# Substitutions in a nanobody against ureidoglycolate hydrolase

Target, ureidoglycolate hydrolase from Bacillota: MREIQVQKLTKDNFGKYGEFLDLLDESELKKKSIFQEGFFADVVALEFNQGNQPTISVCHVKKQSDNIISFLEAHQYACEGLLPLDGDVIIFVGIMDRDFRTESIEAFYVPKGTFVKLNPLIVHGTQYPVDKEDVHIVCILPGRTFKNDMLSRRLETGEQIRITRGCKK

Starting nanobody: QVQLQESGGGLVQAGGSLRLSCAASGSISSLYSTGWYRQAPGKQRELVAVITSRGPHYADSVKGRFTISRDNAKNTVYLQMDSLRPEDTAVYYCNALEKTKTFKLYWGQGTQVTVSS

Predicted starting complex, target first:
């Protein structure tokens, strides 16, 4: 089984997949907002394009003994927002390639309170709790994206990928 | 600004074939993605196929029957629809996603495909 190591989020290693912002770090919020105290406006923008109502979904994920990637998805006409509410998670992302090839898949550590924006057509899937037994993640997409704008692939057992932690946190 | 013009819709018998075309006003090779969606009566618009510089992708309901392709010289995206079923009856829309500072989505006007039993 192929293995990949978890990376820290940095501008250099995540920029091709999207953006991220620690919503609990006011020094970072001030860089984005026209307001400087108590209220930080427009700190992340999700381009949902006309015709679709923004929605909030909740992913409830449980800690596993082995973090296996087995299902891939992507959405064409919208960015996706992800926010771990109550614990740190690992996410995986990749560039959409022919036949959902997996060579570009990378894994990232996402602290609680860090907002992640995925560009359209970025390959992704479930999230994996780091320390807690379960974590709730807010997912922000246009309504009915999972029914109306879904590309997906289930990996065969020999194609599955294990995520390992190669660095602290 | 991206303008999209669809053509090729019509009436066809079940088991038949149809090819849709989507002509773009600019270079399709510079677009982030182009795709086909469809909307049947009383339903919401749903993805059929997407093509990027890295190749095509399909919704499960059309895999093996539909083929998306593009001709960069003609700035045209095609949807070849084979083994058509009455359930494929819908208005088919072409779209394009442009990335500049932000992602912008453009839609065509739609073309009707009717598959009779």

Residues are numbered sequentially along each chain, not by an antibody scheme. All structures and binding outcomes here were computed, and none was measured in the laboratory.

The target site consisted mostly of loops. In the starting model, the binder's CDR2 lay against target Ile95 to Arg98, Leu121 and Leu151, while CDR3 reached target Glu47, Asn49, Tyr77 and Pro120. Binder Ser33, Tyr37 and Asn95 hydrogen-bonded to target Gln76, and the framework also met target Arg144, Asn148 and Asp149. Each mutant was made from the current lead, initially the starting nanobody, and compared with it.

## His57Leu

Predicted binding by the His57Leu mutant far surpassed that of the starting nanobody. In CDR2, histidine had rested against target Met96, Asp97, Arg98 and Leu151. Leucine gave up Asp97 but reached target Asp99 and Phe100, and binder Thr52 gained contact with target Met96. The nonpolar methionine, phenylalanine and leucine of this patch probably suited an aliphatic side chain better than a polar imidazole. This mutant became the current lead.

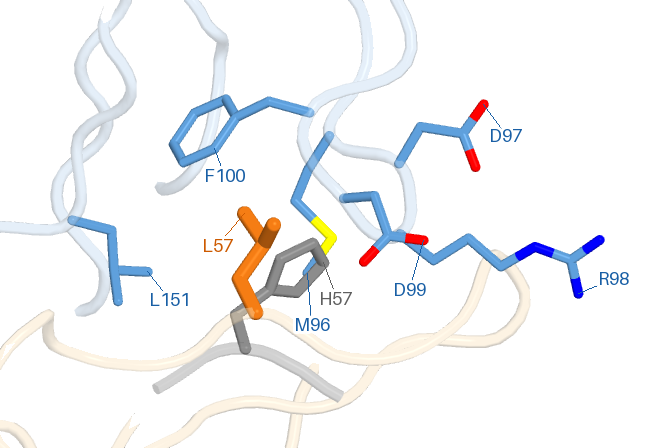
His57Leu beside target Met96 to Phe100 and Leu151, with the old side chain gray, the new one orange and target residues blue. Only one of the repeated predictions is pictured each time, with dashes for its possible hydrogen bonds; some don't hold up in repeat predictions, and the text doesn't count them.

## Arg54Trp

The binder with Arg54Trp was predicted to underperform the current lead by a wide margin. This CDR2 arginine had formed a salt bridge with target Asp97 and hydrogen bonds to the backbone of target Met96 and Arg98. Tryptophan lay against target Ile95 and Met96 but made none of those bonds, and its nonpolar surface apparently could not compensate.

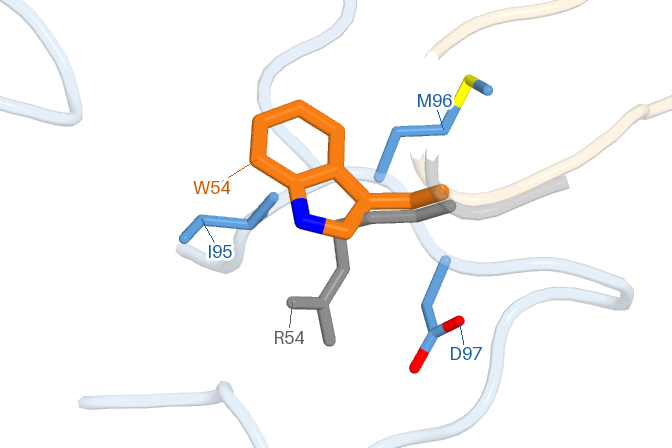
Arg54Trp beside target Ile95, Met96 and Asp97.

## Arg54Gly

The modelled effect of Arg54Gly was to reduce binding relative to the current lead. Glycine lost the salt bridge to target Asp97 and the contact with Ile95, but preserved the main-chain hydrogen bond with target Arg98. That surviving bond may explain why it cost less than tryptophan. The binder kept Arg54.

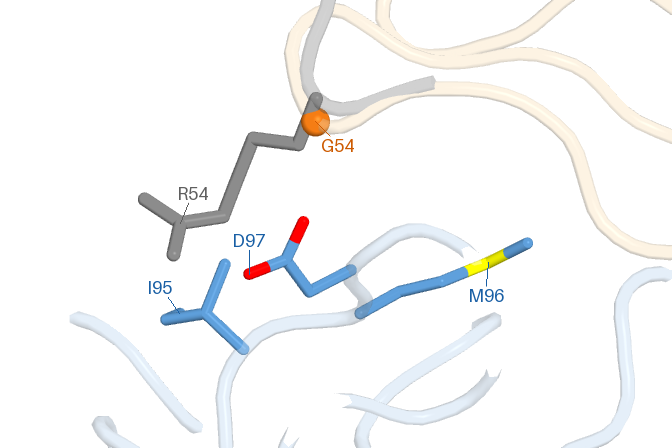
Arg54Gly beside target Ile95, Met96 and Asp97.

## Val50Pro

Computed affinity following Val50Pro turned out lower. At this CDR2 position, proline kept valine's contacts with target Gln76, Leu121 and Leu151 and added Met96. However, hydrogen bonds from binder Ser33 to target Gln76 and from binder Phe103 to target Asn49 disappeared. Proline lacks a backbone NH and fits poorly in a strand, so it may have shifted other interface residues. Valine was retained.

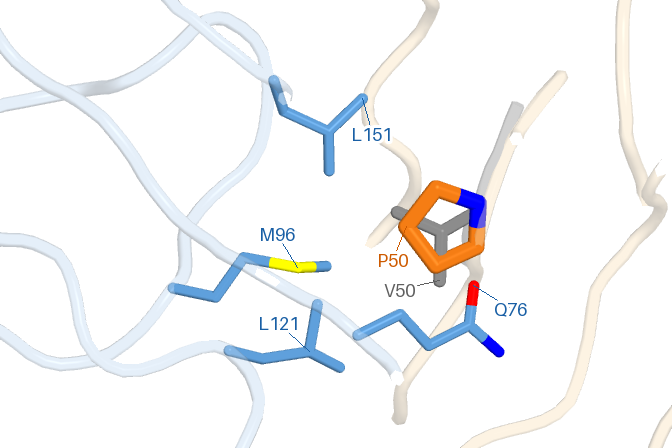
Val50Pro among target Gln76, Met96, Leu121 and Leu151.

## Leu105Ile

Leu105Ile seemed not to matter for predicted binding. The CDR3 isoleucine touched target Asn49, as leucine had, and also Tyr77, while binder Tyr37 regained packing against target Asp149. Hydrogen bonds to target Asn49 and Gln50 were lost elsewhere, perhaps cancelling those gains. The substitution was not carried forward.

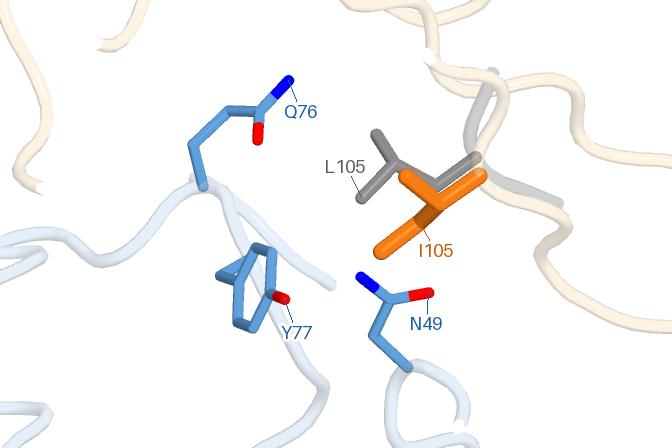
Leu105Ile near target Asn49, Gln76 and Tyr77.

## Tyr58Phe + Thr102Tyr + Phe103Met

Predicted binding by the Tyr58Phe + Thr102Tyr + Phe103Met mutant trailed far behind that of the current lead. Binder Tyr58 had only grazed target Leu151. In CDR3, Thr102 had met target Glu47, and Phe103 had nestled among target Glu47, Cys79, Asn119 and Pro120. The mutant could not be placed reliably on the target. Loss of the ring at 103 was a plausible cause, but the substitutions were not tested separately.

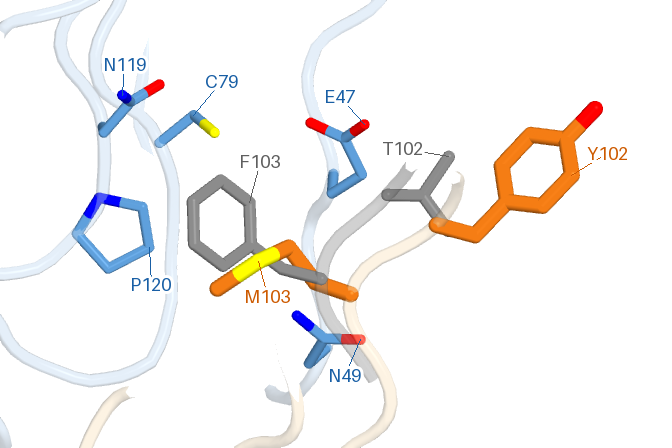
Phe103Met and Thr102Tyr, overlaid on the lead's pose, with target Glu47, Asn49, Cys79, Asn119 and Pro120.

## Thr102Val

The binder with Thr102Val roughly matched the current lead in predicted binding. Valine has nearly the shape of threonine and leaned on the same target residue, Glu47, suggesting that the hydroxyl contributed little. The lead was unchanged.

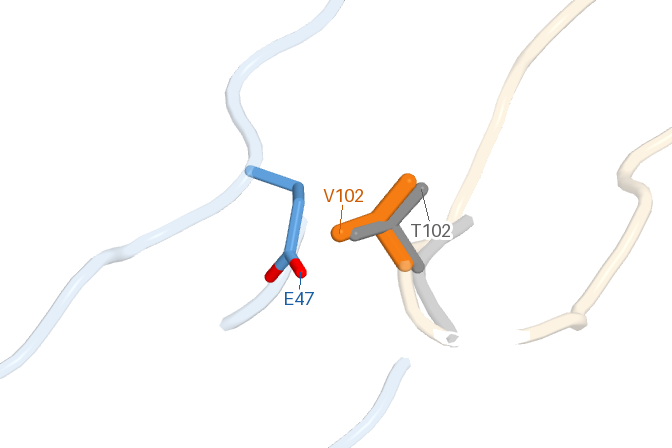
Thr102Val next to target Glu47.

## Arg54Tyr + Gly55Trp + Leu105Asn

Together, Arg54Tyr + Gly55Trp + Leu105Asn sharply reduced modelled binding. In CDR2, Tyr54 made no lasting contact, forfeiting arginine's salt bridge. Trp55 engaged target Asp97 and Arg98, where glycine had hardly reached the surface. In CDR3, Asn105 stayed against target Asn49 and hydrogen-bonded to the backbone of target Tyr77. Elsewhere, CDR2 lost some packing against target Met96, Arg98 and Leu151. The result agreed with the earlier costs of replacing Arg54, though the other substitutions may have contributed.

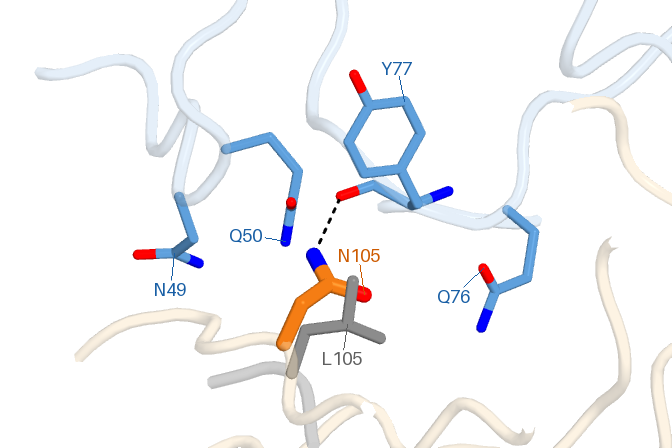
Leu105Asn near target Asn49, Gln50, Gln76 and Tyr77.

## Tyr32Leu + Leu57Val + Phe103Tyr

Predicted affinity following Tyr32Leu + Leu57Val + Phe103Tyr turned out higher. In CDR1, Leu32 stayed against target Leu121 but lost tyrosine's packing and hydrogen bond with target Pro120. Binder Val57 held the nonpolar target patch of Met96, Phe100 and Leu151 while releasing Arg98 and Asp99. Binder Tyr103 kept target Glu47, Pro120 and the bond to Asn49, but left Cys79 and Asn119.

Elsewhere, binder Ser33 settled against target Gln76 and Leu121, and the backbone of binder Arg45 replaced that of Leu47 in bonding to target Asn148. These mixed changes did not clearly explain the gain, and no single substitution could be credited. All three were carried forward as the current lead.

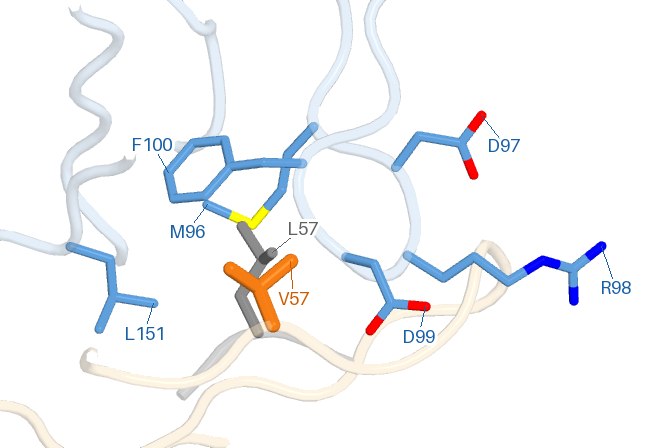
Leu57Val beside target Met96 to Phe100 and Leu151.

## Pro56Thr + Val57His + Tyr103Phe

Pro56Thr + Val57His + Tyr103Phe seemed to hurt predicted binding badly. In CDR2, Thr56 lost proline's main-chain hydrogen bond with target Asp99. Binder His57 bonded to the backbone of target Asp97 but returned a polar ring to the nonpolar patch, while binder Phe103 recovered target Cys79 and Asn119. Histidine had already fared much worse than leucine at 57, making it a likely contributor, though its share was not isolated here.

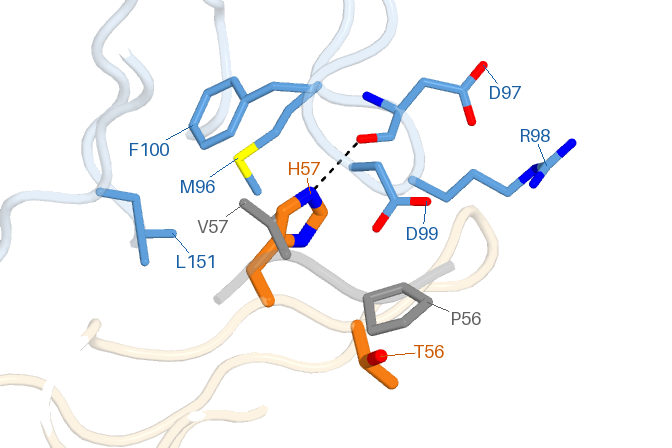
Val57His and Pro56Thr beside target Met96 to Phe100 and Leu151.

## Ser33Ile + Val57Ile + Lys101Tyr

Computed binding by the Ser33Ile + Val57Ile + Lys101Tyr mutant fell far short of the current lead's. No trustworthy bound arrangement emerged, so only the old contacts offered clues. Binder Lys101 had merely brushed target Glu47, Val57 had occupied the nonpolar patch, and Ser33 had hydrogen-bonded to target Gln76. Isoleucine at 33 removed a hydroxyl and added bulk, which could have disrupted that bond, although crowding at 57 was also possible.

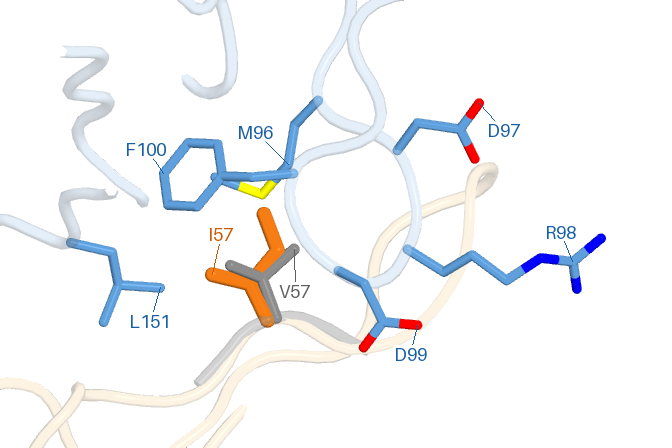
Val57Ile, overlaid on the lead's pose, with target Met96 to Phe100 and Leu151.

## Thr102Lys

The binder with Thr102Lys was predicted to perform about as well as the current lead. In this background, both threonine and lysine only skimmed target Glu47, and no salt bridge appeared despite lysine's complementary charge. As with valine, the result suggested a peripheral position. Threonine stayed.

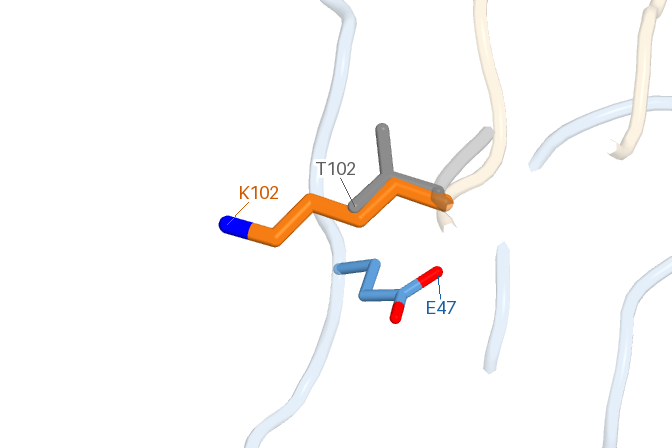
Thr102Lys next to target Glu47.

## Asn95Tyr

The predicted effect of Asn95Tyr was a large reduction in binding. Asparagine, at the base of CDR3, had hydrogen-bonded to target Gln76, whereas the mutant had no dependable placement on the target. A bulky ring probably could not fit the polar cluster around that glutamine.

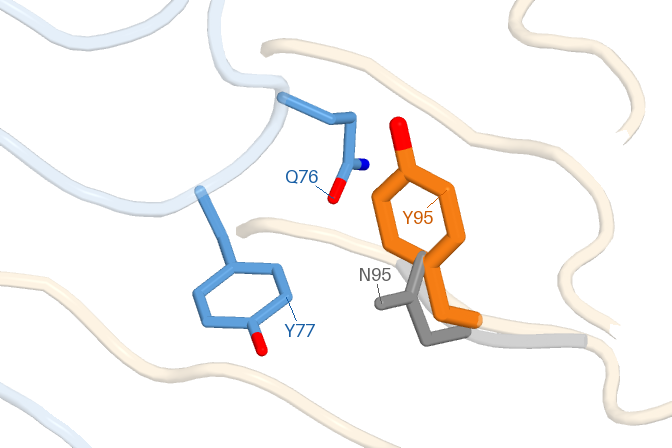
Asn95Tyr, overlaid on the lead's pose, with target Gln76 and Tyr77.

## Tyr103Trp

Modelled affinity following Tyr103Trp turned out much lower. Tyrosine had lain against target Glu47 and Pro120, with its backbone bonded to target Asn49, but tryptophan found no stable partner. Binder Ser33 also lost its packing against target Gln76, and binder Arg45 its bond to target Asn148. Since phenylalanine and tyrosine had both been accommodated, the indole was probably too large.

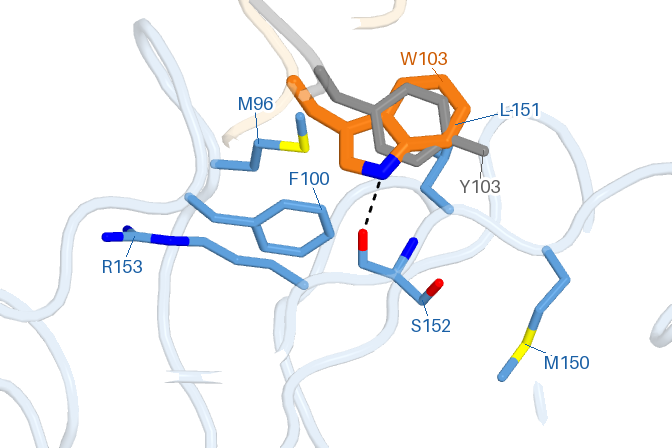
Tyr103Trp, with the lead overlaid on the mutant's pose, near target Met96, Phe100 and Met150 to Arg153.

## Leu32Phe + Ala59Lys + Leu97Ile

Leu32Phe + Ala59Lys + Leu97Ile appeared to damage predicted binding severely. The nanobody adopted a different pose. Its residue 32 moved from target Leu121 to Leu151, residue 59 from the fringe of target Leu151 to that of Asn49, and CDR3 residue 97 from target Tyr77 and Pro120 to Gln76. The contacts did not reveal which substitution drove the shift.

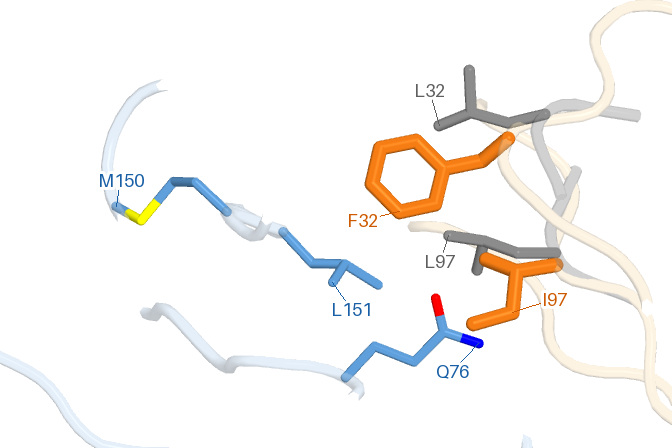
Leu97Ile and Leu32Phe, with the lead overlaid on the mutant's pose, near target Gln76, Met150 and Leu151.

## Val50Ala + Pro56Val + Asn95Arg

Predicted binding by the Val50Ala + Pro56Val + Asn95Arg mutant lagged far behind that of the current lead, and its position on the target was uncertain. Binder Val50 had covered target Gln76, Met96 and Leu151, while binder Pro56 and Asn95 had bonded to target Asp99 and Gln76, respectively. The large residue at 95 recalled Asn95Tyr, but either CDR2 substitution could also have mattered.

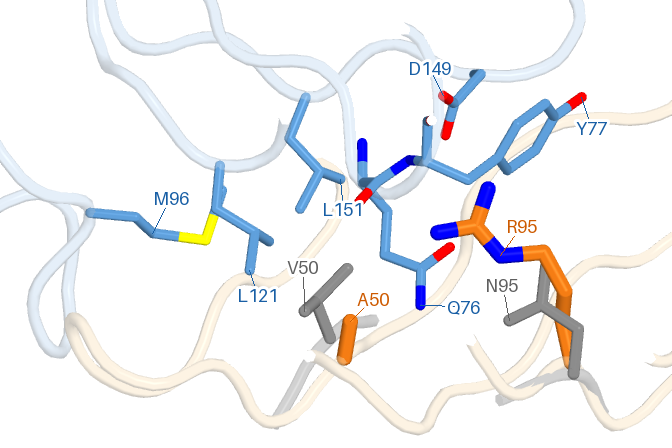
Asn95Arg and Val50Ala, overlaid on the lead's pose, with target Gln76, Tyr77, Met96, Leu121, Asp149 and Leu151.

## The resulting design

The best design carried Tyr32Leu + His57Val + Phe103Tyr and was predicted to bind far better than the starting nanobody, with a confidently modelled interface.

Its sequence: QVQLQESGGGLVQAGGSLRLSCAASGSISSLLSTGWYRQAPGKQRELVAVITSRGPVYADSVKGRFTISRDNAKNTVYLQMDSLRPEDTAVYYCNALEKTKTYKLYWGQGTQVTVSS

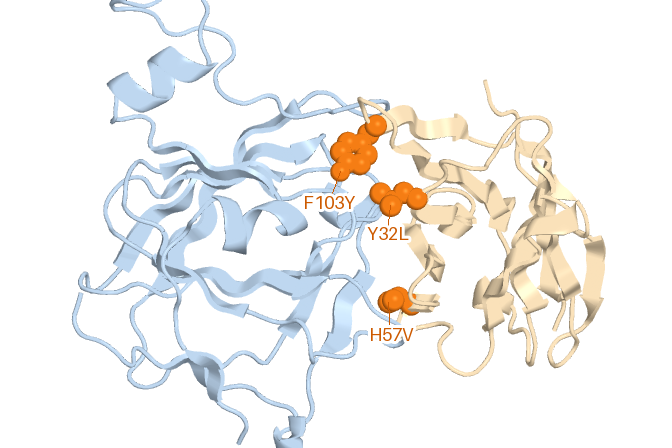
The final complex, with the target pale blue, the binder pale orange and side chains that differ from the start as orange spheres.

## What this target wants from a binder

In CDR2, the predictions favored leucine or valine at 57 against target Met96, Phe100 and Leu151, arginine at 54 paired with target Asp97, and valine over proline at 50. They favored keeping binder Ser33 and Asn95 as compact polar partners of target Gln76, although only 95 was changed alone. At binder 103, they favored phenylalanine or tyrosine against target Glu47 and Pro120. Leucine at binder 32 was supported only in combination, and the framework contacts went untested.

Valine or lysine at binder 102 and isoleucine at 105 made little predicted difference. The clearest choices to avoid in the binder were histidine at 57, loss of Arg54, proline at 50, bulk at 95 and tryptophan at 103.